Student: The target is a bacterial protein of the avidin family. Where does the binder sit on it?

Target sequence: MTTDLSGTWLGTYWHNGEPTRFEATLVQGGNGLSGRMQDDGPLGEAQVVGDIVGRKVSFSKTYIGAQSHSIDYAGTISEEGDSISGSWIIRGTRHSGNWEAKRGGDDLMQQLRRRMEQQTPVGAK

Starting minibinder: SLNLAEMIEEVFREIREELKPYMRRYPELKSWIERNIEFVKEATRKEFAPEAGIPLSEELYRIKKRVMKEVLLGYLEKNVERGIEELKRRKARQ

Computed backbone of the complex, before any changes:
């Protein structure tokens, strides 16, 4: 089954050993990939444009606003299609690091189970 | 007859109906929306597989179904809205 990256992803990238968490909303059409990333740090929101071939994904991340700049990300999607890991590089520099992400659907299922279990009265059993 | 397996099927039938207007209005997103629905449905089936066949009372079934739909439809509508926003940005860049 071909993996589709569309949806919400939660991840981390490392720069000089410092982690930054992010949330991404990705939209895939054919081999094309686009979306938005929201960093937990001061750089904020970024635009994503790229592609996927097989289990290899590559995209350009461009921060929006006064401090606009672009980072190239490359990664490999797990066989299960629920995680990605790889590396990034700031174009034209030696600055690079690692990144990883998991589908936000795992967090959704935790939330769903918690909400469903709240509907089972303690005294009913 | 009243169990989580049946509940999941019923909930996703209803979610598909609620998301159809988005797919009609934004045909470029139709396949993407459908894939998101199927991904979440399969994740839900997998999450509740161990207890899927255990019978529920009519009252508990009704209550849990409402919560399941609320959570899952809310998530999917947010994803759809984000996809629409991205589609509009792509058109603005052209």
């Amino acid at each position: 089954m071909t993996t589709d990256l569309s949806g919400t992803w939660l991840g981390t990238y490392w720069h000089n050993g410092e982690p930054t968490r992010f949330e991404a909303t990705l939209v895939q059409g054919g081999n094309g990939l686009s979306g938005r990333m929201q960093d937990d740090g001061p750089l904020g929101e970024a635009q994503v444009v790229g592609d996927i071939v097989g289990r290899k994904v590559s995209f350009s991340k461009t921060y929006i606003g006064a401090q606009s700049h672009s980072i190239d990300y490359a990664g490999t999607i797990s066989e299960e299609g629920d995680s990605i890991s790889g590396s990034w590089i700031i174009r034209g520099t030696r600055h690079s690091g690692n990144w990883e992400a998991k589908r936000g659907g795992d967090d959704l299922m935790q939330q769903l189970r918690r909400r469903m279990e709240q509907q089972t009265p303690v005294g009913a059993k | 007859s009243l169990n989580l397996a049946e509940m999941i099927e019923e909930v996703f039938r209803e979610i598909r109906e609620e998301l159809k207007p988005y797919m009609r209005r934004y045909p470029e997103l139709k396949s993407w929306i459908e894939r998101n629905i199927e991904f979440v449905k399969e994740a839900t089936r997998k999450e509740f597989a161990p207890e899927a066949g255990i019978p529920l009372s009519e009252e508990l079934y009704r209550i849990k179904k409402r919560v399941m739909k609320e959570v899952l439809l809310g998530y999917l509508e947010k994803n759809v809205e984000r996809g629409i926003e991205e589609l509009k940005r792509r058109k603005a860049r052209q």

Tutor: It lies against a helix near the target's C-terminus and the neighboring strands and loops. Binder F48, M68, V71, L72 and Y75 cover the helix's hydrophobic L108, L112 and M116, while binder acids pair with target R113 and R115. All structures and binding outcomes here are computed predictions, not measurements. Each mutant is compared with the template, the best design so far.

Student: Is A43L a gain, a loss or neutral for binding?

Tutor: Neutral, by prediction. In the binder's second helix, A43 touches target M109. Leucine shifts the pose but finds only the same partner, and the template stays.

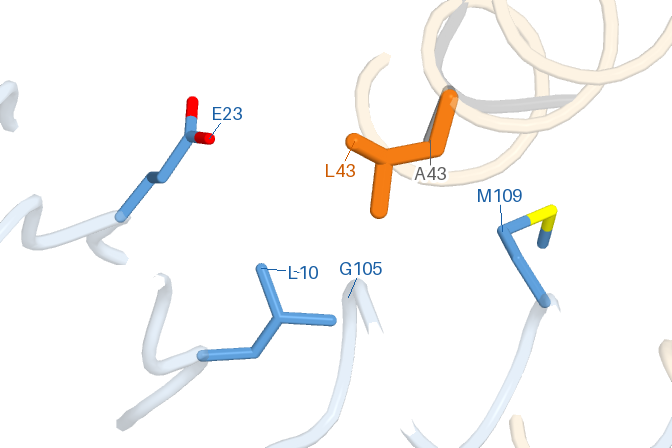
A43L near target L10, E23, G105 and M109 (blue), with the old side chain (gray) overlaid on the pose of the new one (orange). Dashes in these pictures mark polar contacts in a single prediction; the discussion ignores those that don't recur across predictions.

Student: Would W32F+N79V make the binder better?

Tutor: Probably not; it looks unchanged. The ring at binder position 32 trades target S6 for V27. In the binder's third helix, valine cannot keep N79's hydrogen bond to target T8 and only grazes it, suggesting that bond is dispensable.

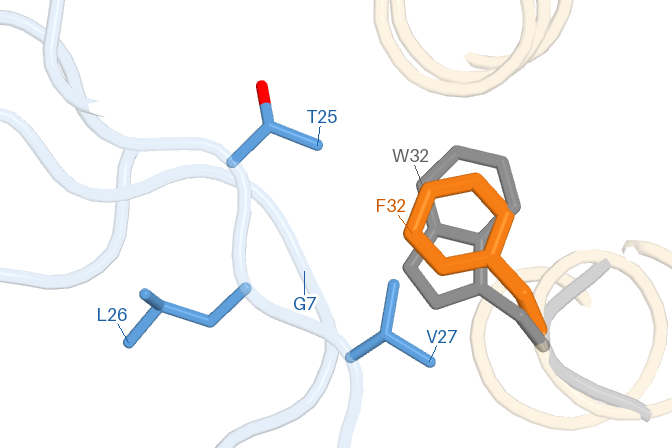
W32F, old binder overlaid on the new pose, near target G7, T25, L26 and V27.

Student: How does F39I change affinity for the target?

Tutor: It is predicted to leave it unchanged. Binder F39 rests against target R103, whereas isoleucine has no lasting partner in a shifted pose. That aromatic contact seems to contribute little.

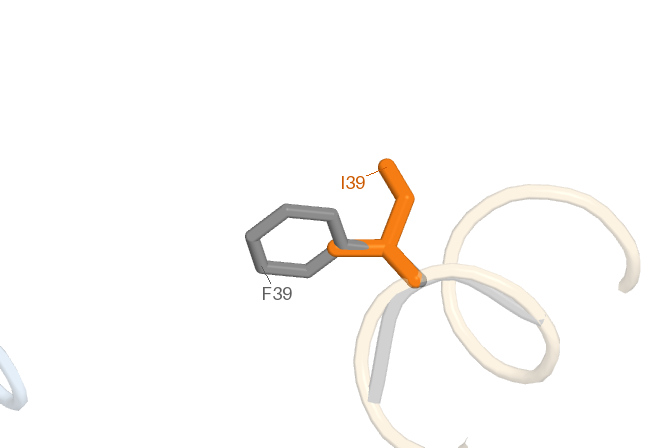
F39I, old binder overlaid on the new pose, with no target residue close enough to draw.

Student: How would you label A43L+N79K: gain, loss or neutral?

Tutor: A predicted gain, and it becomes the template. The pose shifts, and binder L43 now reaches target S6, T25 and V27 as well as M109. K79 gives up the bond to target T8 and brushes E23 and T25. Binder L29 and W32 also settle onto target P42, with W32 reaching Q38 too. Leucine alone is neutral, so the lysine or the combination may favor this placement.

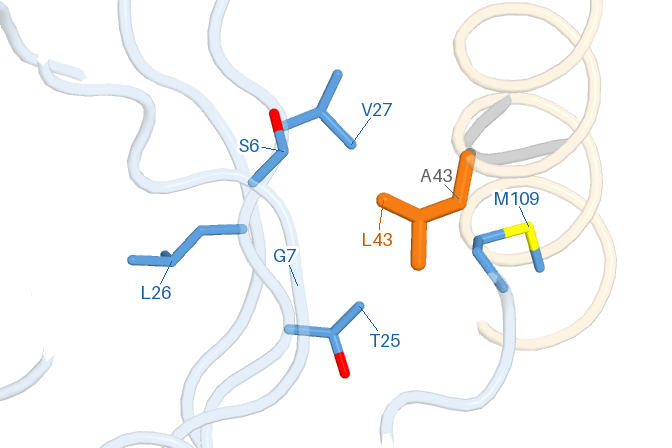
A43L, old binder overlaid on the new pose, near target S6, T25, V27 and M109.

Student: Would E47L improve on that?

Tutor: Probably not; predicted binding is about the same. Binder position 47 loses its salt bridge to target R113 but keeps the backbone hydrogen bond, and adds target L112 to its packing against M109 and R113. The hydrophobic contact may offset the lost charge pair.

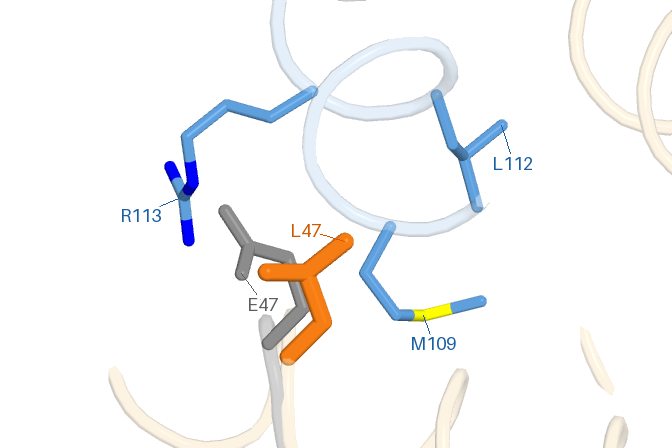
E47L beside target M109, L112 and R113.

Student: What does S31P+K64L do to affinity?

Tutor: It probably leaves modeled affinity unchanged. Binder position 31 has no persistent target contact with either residue. K64 lies against target M116, and leucine adds Q119 without evident benefit. Neither mutation is kept.

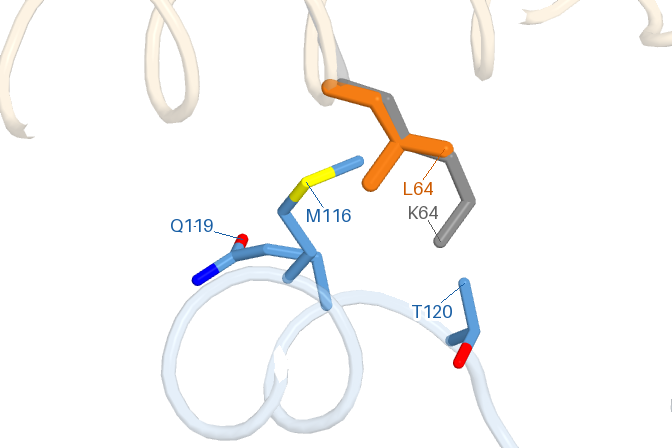
K64L beside target M116, Q119 and T120.

Student: Gain, loss or neutral for K79R?

Tutor: A computed gain, so R79 joins the template. Where lysine only skims target E23 and T25, arginine forms a salt bridge with E23. Its longer reach and broad charged tip plausibly make that pairing easier, despite the nearby positive charge of target R36.

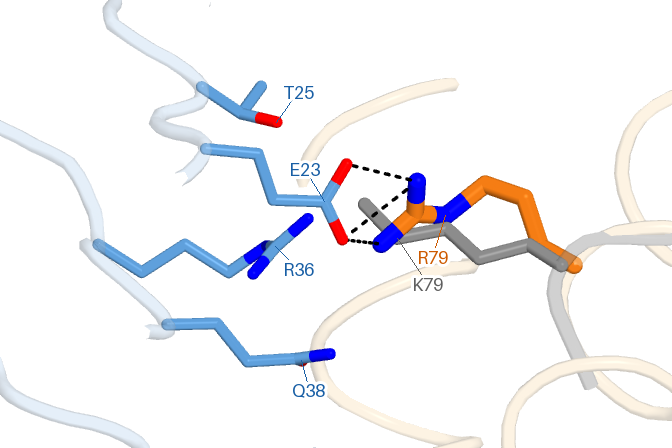
K79R among target E23, T25, R36 and Q38.

Student: Would W32F+E47L make a better binder?

Tutor: Probably not; it looks worse. Binder W32 now hydrogen-bonds to target Q38 and lies against P42 and E45. Phenylalanine lacks the ring NH and ends up by target S6 and V27 as the pose shifts, while binder R35 loses its salt bridge to target E45. L47 makes the same trade as before, so suspicion falls on W32F, though it is not isolated.

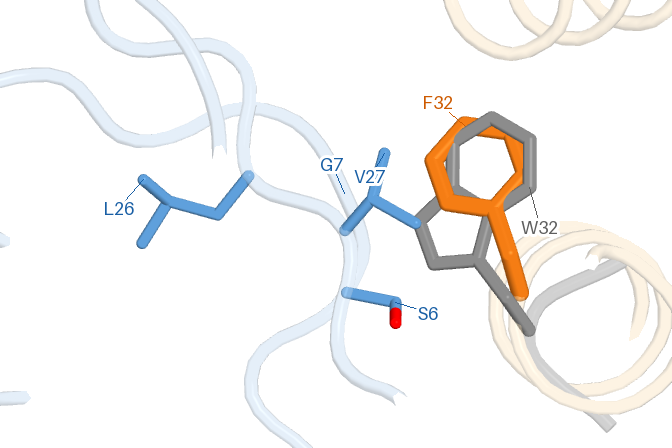
W32F, old binder overlaid on the new pose, near target S6, G7, L26 and V27.

Student: How does E47L+R79V change affinity?

Tutor: It is expected to lower it. L47 again swaps a salt bridge for contact with target L112, and V79 loses the pairing with target E23 without replacing it. The pose shifts and binder W32 leaves target Q38, so R79 may help hold the binder in place over the strands.

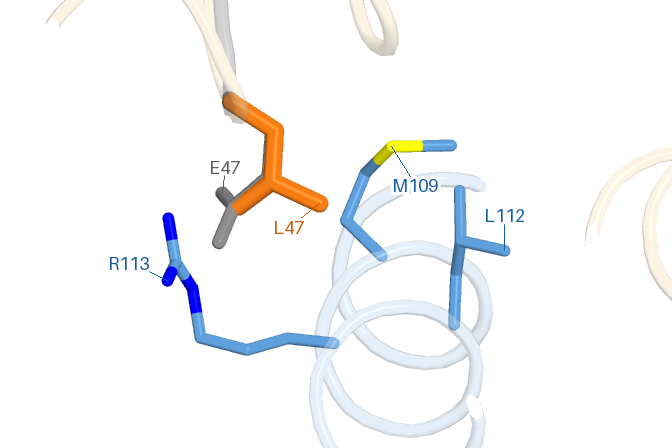
E47L, old binder overlaid on the new pose, near target M109, L112 and R113.

Student: Which label fits W32F+K46R?

Tutor: Loss, in the prediction. F32 keeps target P42 but loses Q38 and E45. Binder K46 has a salt bridge to target D4, touches S6 and hydrogen-bonds to the Q28 backbone. Arginine keeps that backbone bond but exchanges the others for target V27, so retaining the charge does not retain the contacts. Either mutation could be responsible.

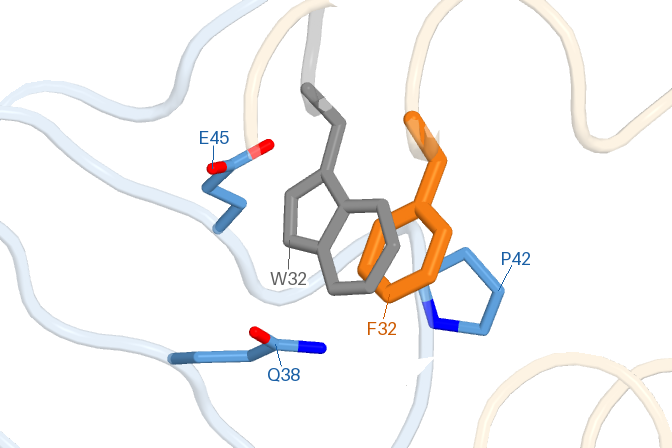
W32F beside target Q38, P42 and E45.

Student: Would R35K+V71F help?

Tutor: Probably not; modeled binding is worse. Binder R35 pairs with target E45 and leans on I64, and lysine holds neither. The bulkier F71 keeps target L112 but trades R115 for L108 and Q111, and binder E70 loses its salt bridge to R115. Both sites are disturbed, so the blame cannot be divided.

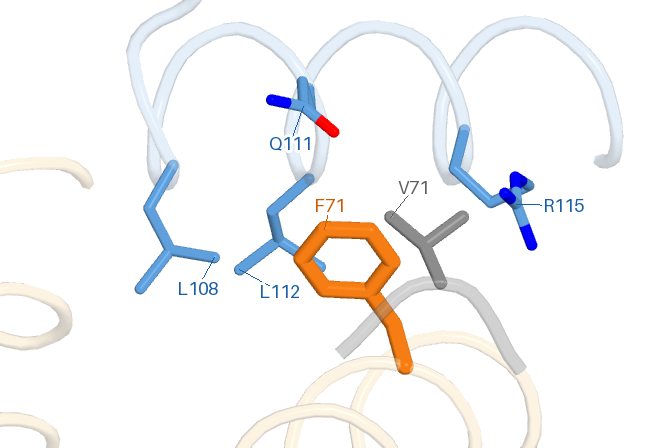
V71F among target L108, Q111, L112 and R115.

Student: How does affinity respond to L43A+K64L?

Tutor: It is predicted to fall. Alanine at binder position 43 keeps target M109 but no longer reaches S6, G7 or V27. L64 adds target Q119 while losing lysine's hydrogen bond to the M116 backbone. The pose shifts, perhaps because position 43 stops spanning the target's strands and helix.

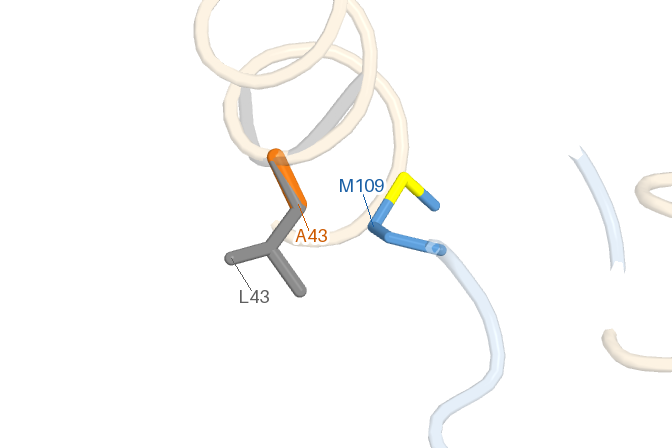
L43A, old binder overlaid on the new pose, beside target M109.

Student: Is V67Q+Y75A a gain, a loss or neutral?

Tutor: A modeled loss. Binder Q67 keeps valine's contacts with target R115 and M116 but loses Q119. A75 still touches target L108, with much less surface to offer than tyrosine. Poorer hydrophobic cover of the helix may explain why the pose shifts and binder F39 comes off target G35 and R36.

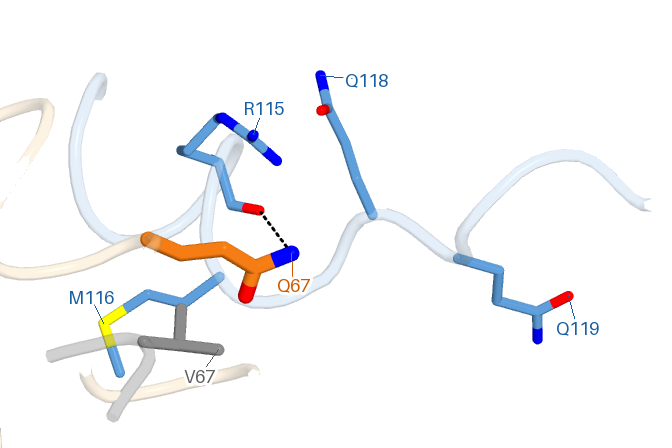
V67Q near target R115, M116, Q118 and Q119.

Student: Would K64L+R79N make the binder better?

Tutor: Probably not; it looks far worse. L64 again exchanges the bond to target M116's backbone for contact with Q119. N79 hydrogen-bonds to target T8 instead of pairing with E23, and the binder adopts a different pose. This fits an anchoring role for R79, although both mutations may contribute.

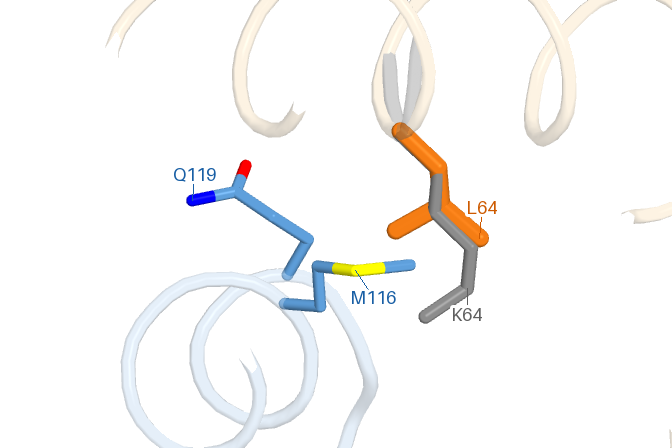
K64L, old binder overlaid on the new pose, beside target M116 and Q119.

Student: How does F39I+K64L change affinity?

Tutor: It probably raises it, by prediction, and both mutations enter the template. Binder I39 keeps phenylalanine's contacts with target T25 and V27 while dropping G35 and R36. L64 stays against target M116 without the backbone bond. These contacts don't explain the gain, and neither mutation appears alone on this template. Still, L64 is evidently tolerated, which points toward L43A and R79N in the earlier losses.

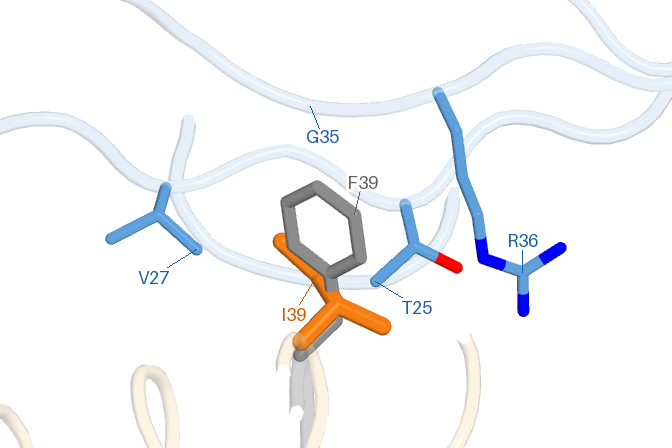
F39I near target T25, V27, G35 and R36.

Student: What label does K46E+L56I get?

Tutor: A large predicted loss. Binder E46 loses lysine's hold on target D4, S6 and Q28, and the pose shifts, taking binder W32 off target P42 and E45. Repulsion between E46 and target D4 is a likely cause. Position 56, in a binder loop, has no stable target contact either way, though an indirect effect is possible.

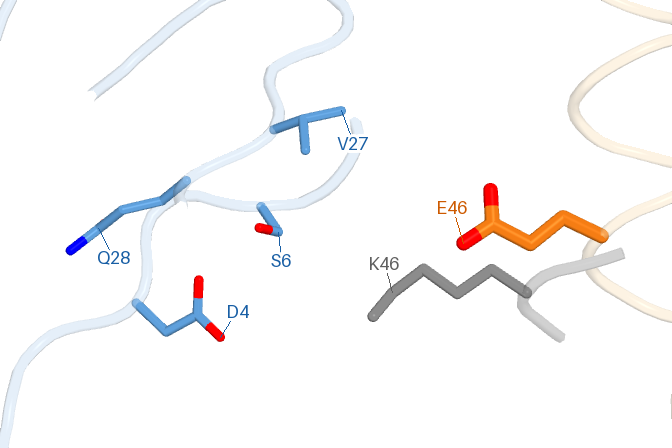
K46E near target D4, S6, V27 and Q28.

Student: Would L43V+E47Q be an improvement?

Tutor: Probably not; it looks worse. The shorter V43 keeps target M109 but loses S6 and V27, much as alanine does. Q47 retains the backbone hydrogen bond to target R113 but loses the salt bridge and packing there, without gaining L112 as leucine does. Both changes plausibly cost something.

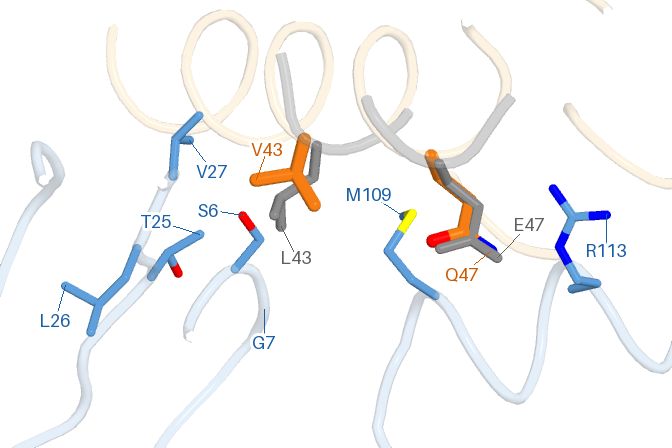
L43V+E47Q near target S6, T25, V27, M109 and R113.

Student: What does K46H+E47L do to affinity?

Tutor: It is predicted to raise it, making this the template. Binder H46 replaces the salt bridge to target D4 with hydrogen bonds and packing to both D4 and S6, and keeps the Q28 backbone bond. L47 again gives up its salt bridge and adds target L112, while binder R82 gains a pairing with target E23. Histidine's polar ring may suit this loop, but E47L is neutral alone only on an earlier template, so the credit goes to the pair.

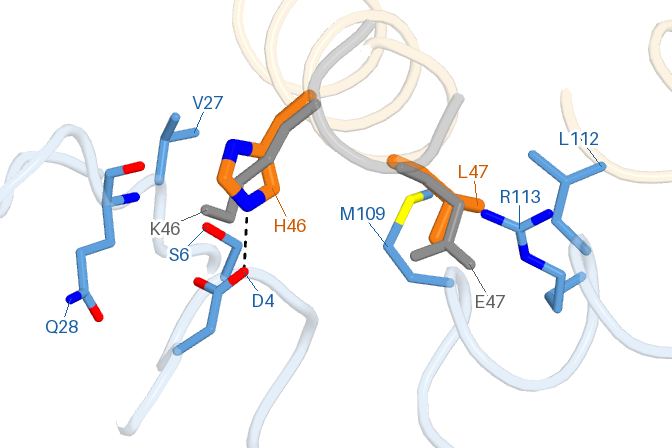
K46H+E47L near target D4, S6, Q28, M109, L112 and R113.

Student: Which design is best overall?

Tutor: The one carrying F39I+A43L+K46H+E47L+K64L+N79R relative to the start. It is predicted to bind far better than the starting design, with a confidently modeled interface.

Final sequence: SLNLAEMIEEVFREIREELKPYMRRYPELKSWIERNIEIVKELTRHLFAPEAGIPLSEELYRILKRVMKEVLLGYLEKRVERGIEELKRRKARQ

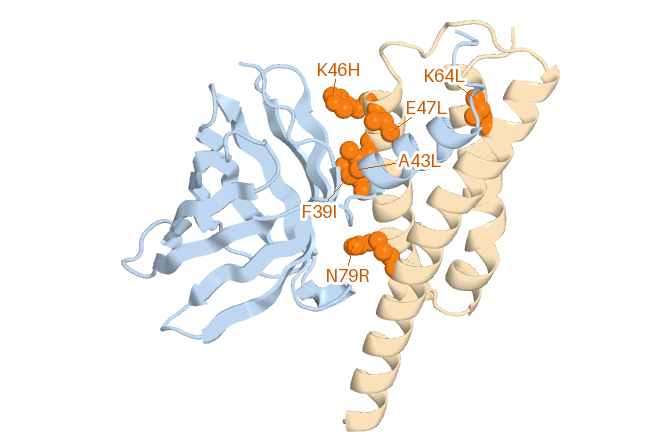
The whole final complex, with the target pale blue, the binder pale orange and side chains that differ from the start as orange spheres.

Student: So what does this target want from a binder?

Tutor: The predictions favor hydrophobic cover of the target helix at L108, M109, L112 and M116. Binder L47, F48, L64, V67, M68, V71, L72 and Y75 supply it, flanked by E51 and E70 pairing with target R113 and R115. Leucine at binder position 43 is long enough to link that helix to the strands, where binder I39 joins it on target T25 and V27.

Around this core, they favor particular polar groups on the binder: tryptophan at 32 to bond with target Q38 and cover P42, arginines at 35 and 79 to reach target E45 and E23, and histidine at 46 for target D4, S6 and Q28.

Once this pose is established, they disfavor mutants with an acid at binder position 46, a short neutral residue at 79, a smaller side chain at 43 or phenylalanine at 32, as well as R35K+V71F and V67Q+Y75A. Those warnings all come from paired mutations, so each position's share remains an inference.